User: Which surface of the target does this antibody Fv cover? The target is the delta subunit of a bacterial 2-oxoglutarate ferredoxin oxidoreductase.

Target: MSAKRFNVIIDQERCKGCGLCLRFCPASILKIDTEKLNKKGYHPSSVIKMERCLGCGNCSVVCPDAAITIQLLEGKEGGGYE

Starting Fv: VH: EVKLHQSGAELVNPGASVKISCKAPGYTFEYQYTEWVKQRPGHGLEWIGEILPSNGRINYNEKFKDKATFTADTSSNTAYMQLSSLTSDDSAVYYCAKISIIYWGQGTTVTVSS VL: DIELTQSPSSMYASLGERVTITCKASQDVRKFVNWFQQKPGKSPKTLIYHTNRLQDGVPSRFSGSGSGQDYSLIISSLEFEDMGIYYCLQLSILSVTFGGGTKLELK

A model of the two together, with the target as the first chain:
């Protein structure tokens, strides 16, 4: 495998739908999901093109609700160097 | 490929208002901030502010909060910026941009007659 | 406000030369830096986003690097169509600012 893959995990119950993660995503893989409503009454952020995630971490850093985690799915041989 | 199409050039009198449009592809419009930028010769580029069409969230550069007003129409995939109380300092090229300011519109020239 | 200082403000270079343009931010901008080119009378054209990501359709002779406060745009081998003005910009929370530009002219 030549390309790293990433999983963007959004705690949709924490998300208040502010859209900052969308602003800072250069791959444009996030949306405010108007078809979902969390228990607090917000439309949360959802991932629409997971395979395009660059692993930059921008969305996690800027999220005021601490709702987003970036997970590396495919490690390199030998593990943990990054 | 995101193509942004802005409304045409405007020649306006001092004190008037002008409304500039920016149409984006539907798949990029609702969930991406529309950014607005001013460019004047000798003054470089200045960020005016942004709107997120999906929920109407607006952030202004403080310099422009009394000059610019943003709206968005998701049914037409079009964002608008209105500039009010025009003076010669408002003569500039205005751009819209989207997706972390990666994609730029073609620009709208506003000329305020003296 | 986060200030961006571009260097040089203008330069002359020959075809085939390696060109480096720098952008220094007044504080850490966490790699949220884009580079774009603008030709006279034309709209901006993004070359590089997020420090080092090449925009689709941009020749591979363009590259970017940097972190923290210090960022660079590199043209590995200058071509005639590369003449124009180059700008950096940064995106931070609630702020976007632009460098002053670098005019690139053929020697």
């Amino acid at each position: 495998m030549s390309a790293k893959r990433f999983n963007v995990i959004i705690d949709q119950e924490r998300c208040k739908g502010c859209g900052l993660c969308l602003r800072f995503c250069p791959a444009s893989i996030l949306k405010i999901d108007t078809e979902k409503l969390n228990k607090k009454g917000y439309h949360p952020s959802s991932v629409i093109k997971m395979e395009r995630c660059l692993g930059c971490g921008n969305c996690s850093v800027v999220c005021p609700d601490a709702a987003i985690t970036i997970q590396l799915l495919e490690g390199k041989e030998g593990g943990g160097y990054e | 490929e995101v193509k942004l199409h802005q409304s045409g050039a405007e020649l306006v009198n001092p004190g008037a208002s002008v409304k500039i449009s920016c149409k984006a592809p539907g798949y990029t419009f609702e969930y991406q901030y529309t950014e607005w930028v001013k460019q004047r010769p000798g003054h470089g580029l200045e960020w005016i502010g942004e709107i997120l069409p999906s929920n109407g969230r607006i952030n202004y550069n403080e310099k422009f909060k009394d000059k610019a007003t943003f709206t968005a129409d998701t049914s037409s995939n079009t964002a608008y910026m209105q500039l009010s109380s025009l003076t010669s300092d408002d003569s500039a090229v205005y751009y819209c941009a989207k997706i972390s300011i990666i994609y730029w519109g073609q620009g709208t020239t506003v000329t305020v007659s003296s | 406000d986060i200030e961006l200082t571009q260097s040089p403000s203008s330069m002359y270079a020959s075809l085939g030369e390696r060109v480096t343009i720098t952008c220094k931010a007044s504080q850490d901008v966490r790699k949220f830096v884009n580079w774009f080119q603008q030709k006279p009378g034309k709209s901006p054209k993004t070359l590089i986003y997020h420090t080092n990501r090449l925009q689709d359709g941009v020749p591979s002779r363009f590259s970017g690097s940097g972190s923290g406060q210090d960022y660079s745009l590199i043209i590995s081998s200058l071509e005639f169509e590369d003449m124009g003005i180059y700008y950096c910009l940064q995106l931070s929370i609630l702020s976007v600012t632009f460098g002053g530009g670098t005019k690139l002219e053929l020697k």

Expert: The site centres on the target's loop from Lys16 to Gly19, the short helix after it and the stretch leading to Ile32. The starting Fv has no reliable predicted placement. All structures and outcomes here are computed, with no experimental confirmation. Numbering runs sequentially along each chain, and each trial is compared with the template, the best design so far.

User: How does heavy Y31D bind compared with the start?

Expert: It is predicted to bind far more tightly, and becomes the template. The Fv now settles into place, with Asp31 in CDR-H1 lying against target Leu22 and Lys31 and hydrogen bonding to the Ile32 backbone. A short acid plausibly suits this spot, with its exposed backbone and neighbouring lysine.

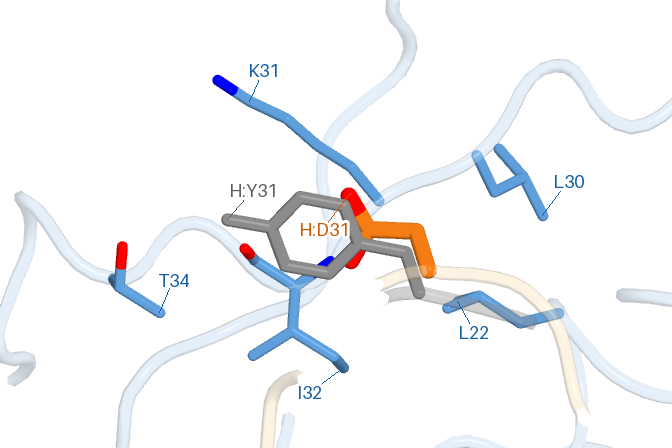
Heavy Y31D near target Leu22, Lys31 and Ile32, with the old side chain gray, the new one orange and target residues blue. Here and below, any dashes link polar atoms that lie close in one sampled model; the text goes by what most predictions agree on, which may be fewer bonds.

User: What does light V96E do to recognition?

Expert: Predicted recognition suffers greatly, so the template stays. Val96 in CDR-L3 only grazes target Arg23, and with glutamate there the model finds no dependable arrangement. An acid near an arginine sounds attractive, but this position may lack room for a larger side chain.

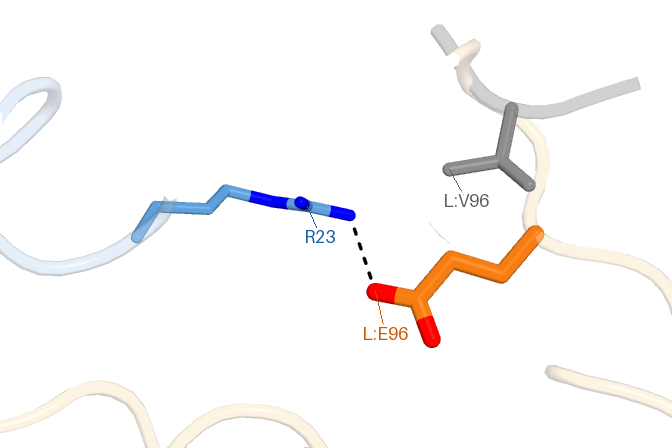
Light V96E near target Arg23.

User: Does heavy S54L with light L91P/S95A retain, exceed or fall short of the template's binding?

Expert: It falls far short in the prediction and is dropped. In the template, heavy Ser54 meets target Ile32, light Leu91 rests against Phe24, and light Ser95 brushes Arg23. The variant has no settled placement. Proline might distort CDR-L3, or leucine crowd CDR-H2, but their effects cannot be separated.

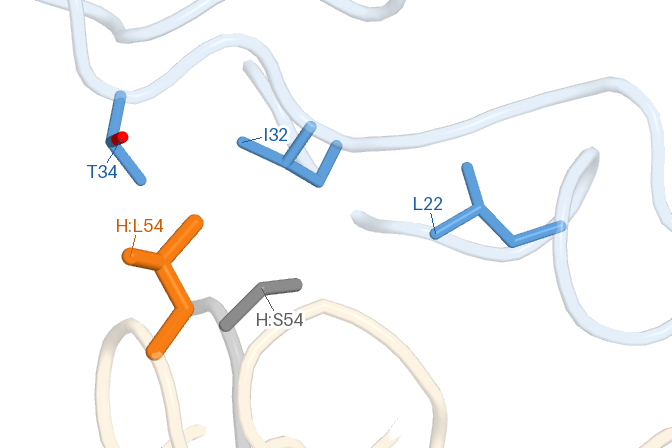
Heavy S54L near target Leu22, Ile32 and Thr34.

User: With heavy S100P and light L91Y, does the binder hold on any differently?

Expert: Yes, it is predicted to hold on better, and both mutations enter the template. Heavy position 100 in CDR-H3 trades a hydrogen bond to the target's Arg23 backbone for faint contact with Pro26 and Ser28. Light position 91 gives up Phe24, but its backbone now hydrogen bonds to Arg23, as does that of light Ile93. Light His50 gains target Pro26, and light Leu94 gains Leu20.

These gains seem to outweigh the losses, which include heavy Glu35's salt bridge to Arg23, heavy Asp31's contact with Leu22 and heavy Ile99's with Pro26. Neither mutation can be credited alone.

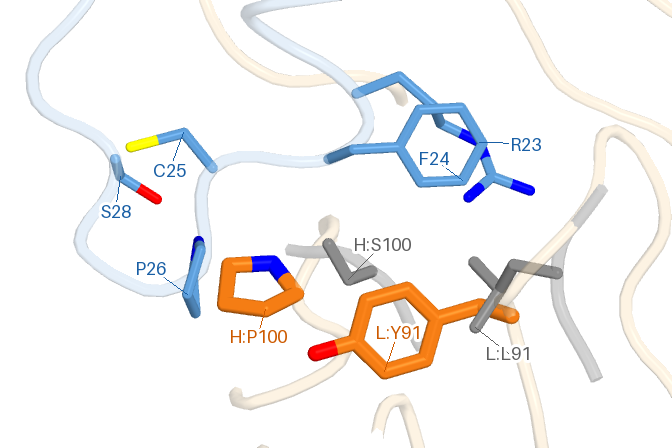
Heavy S100P and light L91Y near target Arg23, Phe24, Pro26 and Ser28.

User: Does light R53T/S92Y make the binder less effective?

Expert: Yes, far less effective by prediction, so neither is kept. Arg53 in CDR-L2 reaches target Leu54, while the shorter threonine makes no lasting contact. Tyr92 only skims Arg23 and Phe24, adding little to serine's faint touch on Phe24. Heavy Tyr33 also loses Leu22 and light Leu94 loses Phe24, suggesting a wider disturbance.

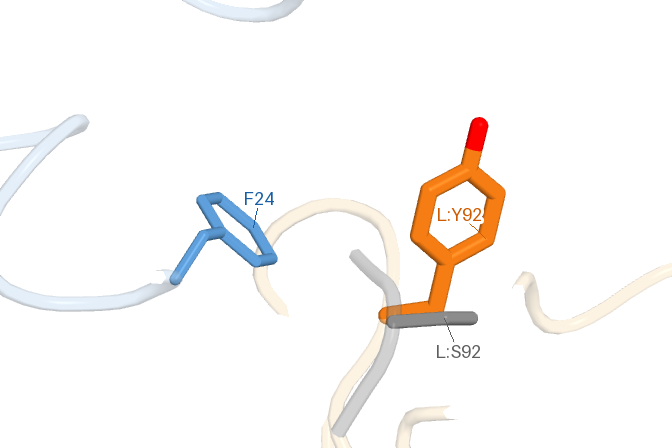
Light S92Y near target Phe24.

User: Does heavy Y33H weaken or strengthen the association?

Expert: It weakens the predicted association and is set aside. Tyr33 in CDR-H1 lies against target Gly19, Leu22 and Arg23 and hydrogen bonds to the Gly19 backbone. Histidine keeps only Arg23, probably because it lacks the reach of tyrosine's ring and hydroxyl.

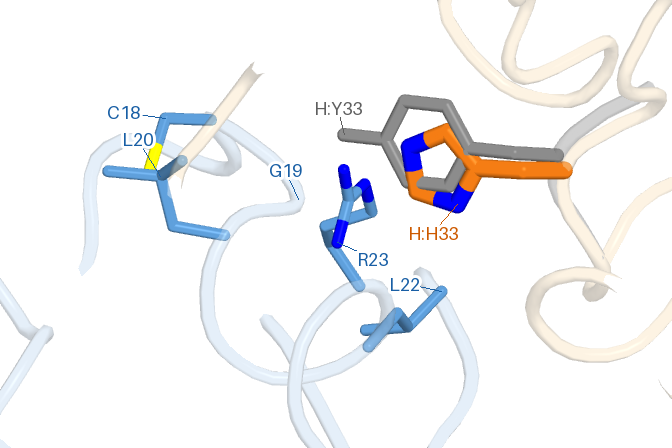
Heavy Y33H near target Gly19, Leu22 and Arg23.

User: How does heavy Q32R with light V96F compare?

Expert: It is expected to bind far more weakly, leaving the template unchanged. Heavy Gln32 sits at the fringe of target Ser28, and light Val96 at that of Arg23. With both enlarged, the Fv has no reliable placement. This fits limited room at light 96, though the new arginine could also be responsible.

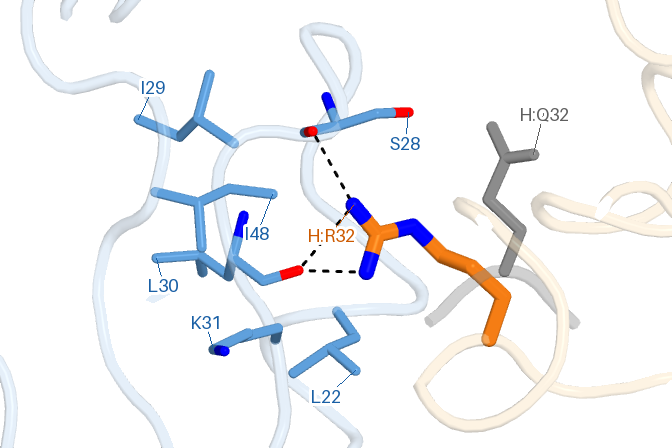
Heavy Q32R near target Ser28, Leu30 and Lys31.

User: How do heavy I99L/P100Y and light S92R affect recognition?

Expert: Modelled recognition suffers badly, and none is carried forward. Heavy Ile99 supports target Arg23, heavy Pro100 grazes Pro26 and Ser28, and light Ser92 grazes Phe24. The variant yields no trustworthy complex. Reshaping CDR-H3 or bringing positive charge near Arg23 could each be costly.

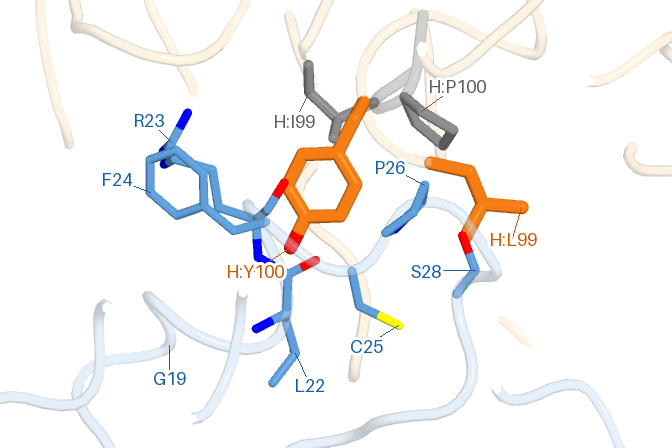
Heavy I99L/P100Y near target Arg23, Pro26 and Ser28.

User: Does heavy I102G with light T51S/S92G match the template's binding?

Expert: It exceeds it in the prediction and becomes the template. Heavy 102 and light 51 have no lasting target contact before or after, and light Gly92 brushes Phe24 just as serine does. Heavy Asp31 regains target Leu22. The contacts explain little here, though smaller residues may let the loops settle more comfortably.

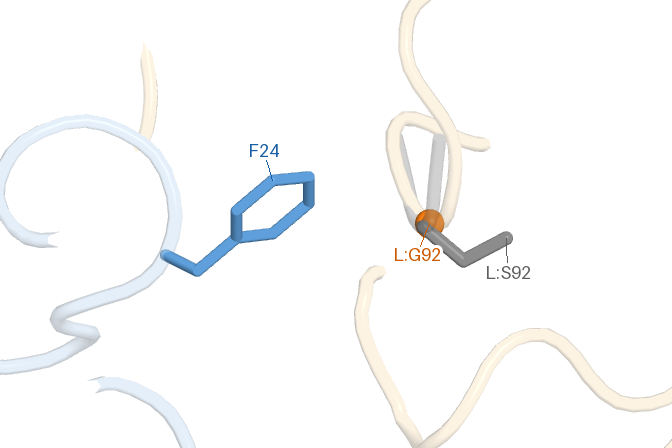
Light S92G near target Phe24.

User: If we swap in heavy D31Y, does the hold change?

Expert: Yes, the predicted hold is far weaker, so Asp31 stays. Tyrosine still touches target Lys31 and reaches Ile48, but loses Leu22 and the hydrogen bond to the Ile32 backbone. Heavy Ser54 loses Ile32 too. The bulky ring apparently cannot fit where the short acid does.

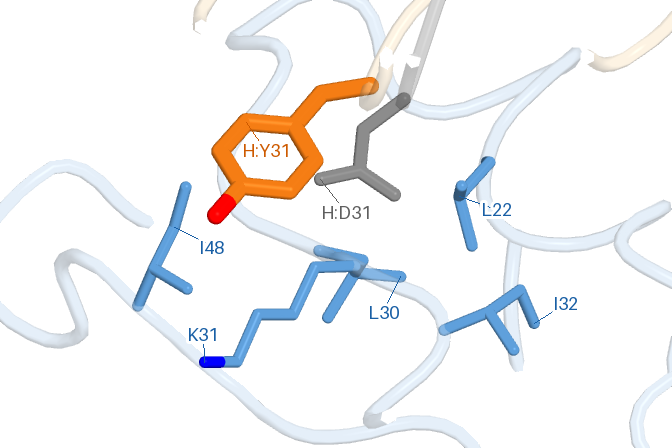
Heavy D31Y near target Leu22, Lys31, Ile32 and Ile48.

User: Is the binder less effective with heavy Y33S?

Expert: Yes, it is computed to be less effective, and Tyr33 stays. Serine loses the contact and hydrogen bond with target Gly19 and scarcely reaches Arg23. Heavy Ile99 and light Leu94 also lose Arg23, and heavy Arg57 loses Cys18. Tyrosine therefore seems to help organise its neighbours.

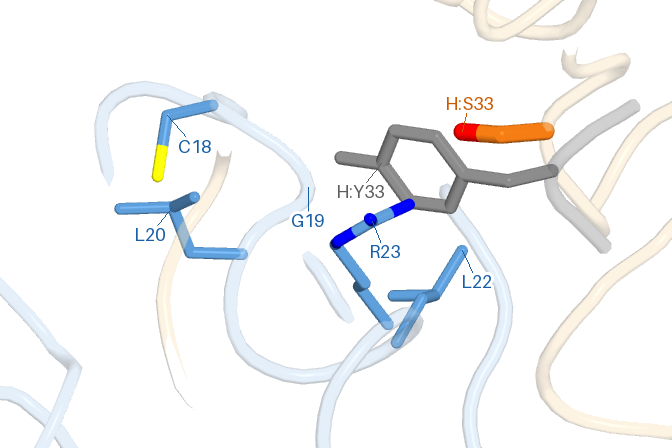
Heavy Y33S near target Cys18, Gly19 and Arg23.

User: Does heavy D31Y with light Y91L strengthen or weaken the association?

Expert: It greatly weakens the modelled association and is discarded. Heavy Tyr31 again exchanges target Leu22 and the Ile32 hydrogen bond for Ile48. Light Leu91 rests against Arg23 and Phe24, without Tyr91's backbone hydrogen bond. New contacts with target Ser28, Val62 and Pro26 do not compensate, and heavy Tyr33 and Ser54 lose Gly19 and Ile32, respectively. D31Y alone causes a large drop, so leucine's share is unclear.

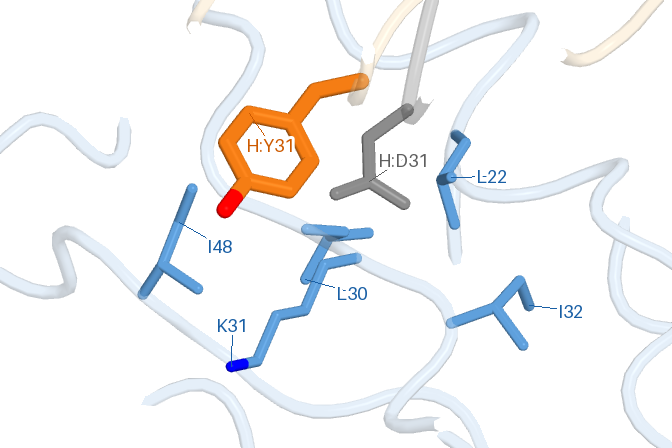
Heavy D31Y near target Leu22, Lys31, Ile32 and Ile48.

User: How does heavy L52V with light F32K/L94I bind?

Expert: Far more weakly, the model predicts, so the template stands. Heavy Leu52 covers target Gly19 and Leu22, and valine reaches neither. Light Lys32 keeps phenylalanine's contacts with Phe24 and Asn58, adding a hydrogen bond to Asn58. Light Ile94 keeps Phe24 and hydrogen bonds to Arg23 through its backbone, but loses leucine's close fit against Leu20 and Arg23.

Despite gains elsewhere, heavy Asp31 loses Leu22 and its Ile32 hydrogen bond, and heavy Ser54 loses Ile32. The new polar contacts apparently cannot replace that fit.

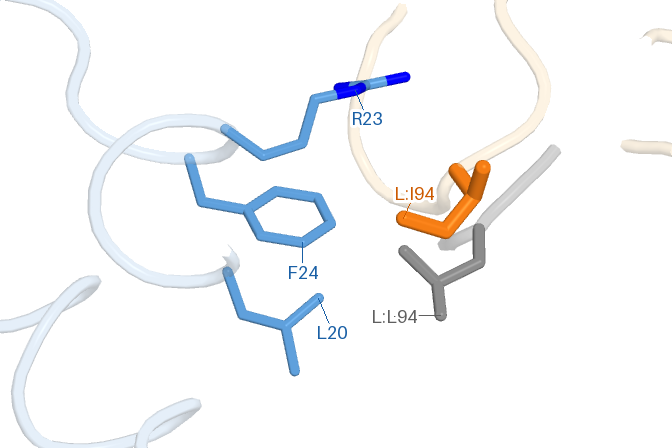
Light L94I near target Leu20, Arg23 and Phe24.

User: What happens to recognition with heavy N55R and light R30S/F32V?

Expert: Predicted recognition suffers severely, and these are left out. Heavy Asn55 hydrogen bonds to the backbone of target Gly17 and Cys18, light Phe32 lies against Phe24 and Asn58, and light Arg30 skims that same region. The variant has no dependable placement. Arginine may be too long for the loop and valine too small to replace the ring, but neither is tested alone.

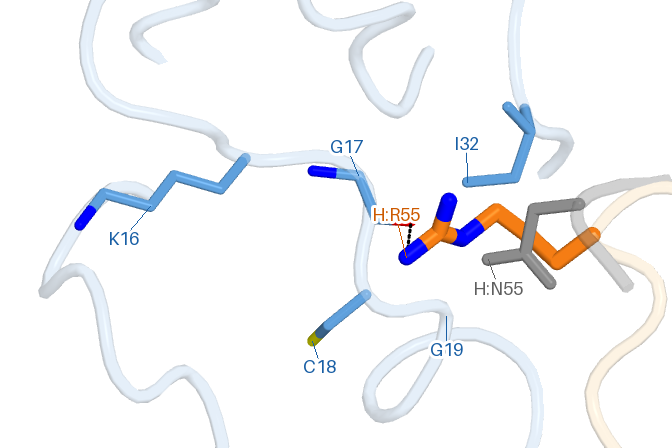
Heavy N55R near target Lys16, Gly17 and Cys18.

User: Does heavy Y27F/Y33H retain the template's binding?

Expert: It falls short in the prediction and is not adopted. Phe27 lacks the hydroxyl and loses Tyr27's hydrogen bond to target Lys49, while His33 again keeps only Arg23. CDR-H2 gains contacts with target Ile32 and Lys16, but heavy Ile99 and light Leu94 lose Arg23, and light Arg53 loses Leu54. Y33H alone is unfavorable on an earlier template, so the cost of Y27F is uncertain.

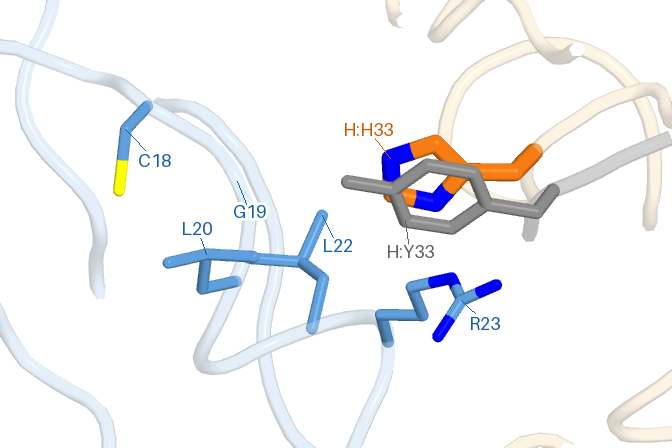
Heavy Y33H near target Gly19, Leu22 and Arg23.

User: Which design is best overall?

Expert: The one carrying heavy Y31D/S100P/I102G and light T51S/L91Y/S92G. It is predicted to bind far better than the start, with a confidently modelled interface.

Final Fv: VH: EVKLHQSGAELVNPGASVKISCKAPGYTFEDQYTEWVKQRPGHGLEWIGEILPSNGRINYNEKFKDKATFTADTSSNTAYMQLSSLTSDDSAVYYCAKIPIGYWGQGTTVTVSS VL: DIELTQSPSSMYASLGERVTITCKASQDVRKFVNWFQQKPGKSPKTLIYHSNRLQDGVPSRFSGSGSGQDYSLIISSLEFEDMGIYYCLQYGILSVTFGGGTKLELK

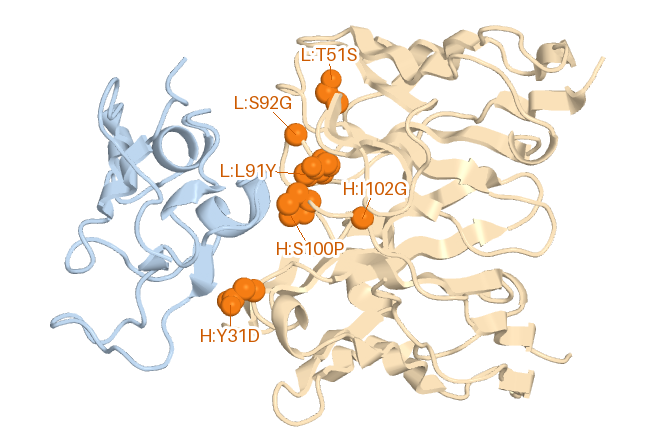
The final complex, with the target pale blue, the binder pale orange and side chains that differ from the start as orange spheres.

User: What does this target want from a binder?

Expert: The predictions most clearly favor a short acid at heavy 31, beside target Lys31 and the Ile32 backbone, and tyrosine at heavy 33, spanning Gly19 and Arg23. Target Arg23 is the hub, met by a salt bridge from heavy Glu50, nonpolar contact from heavy Ile99, and the backbones of light Tyr91 and Ile93.

With less direct evidence, they favor leucines at heavy 52 and light 94 along the target's helix, an aromatic at light 32 against Phe24, and compact polar residues at heavy 54 and 55 beside Ile32 and the Gly17 loop. Heavy Pro100 and light Tyr91 are favored as a pair, and the smaller residues at heavy 102 and light 51 and 92 as a group.

They argue against tyrosine at heavy 31, histidine or serine at heavy 33, and glutamate at light 96. Extra bulk at light 92 or 96 also looks risky, as does gaining peripheral contacts at the expense of those with target Gly19 and Ile32.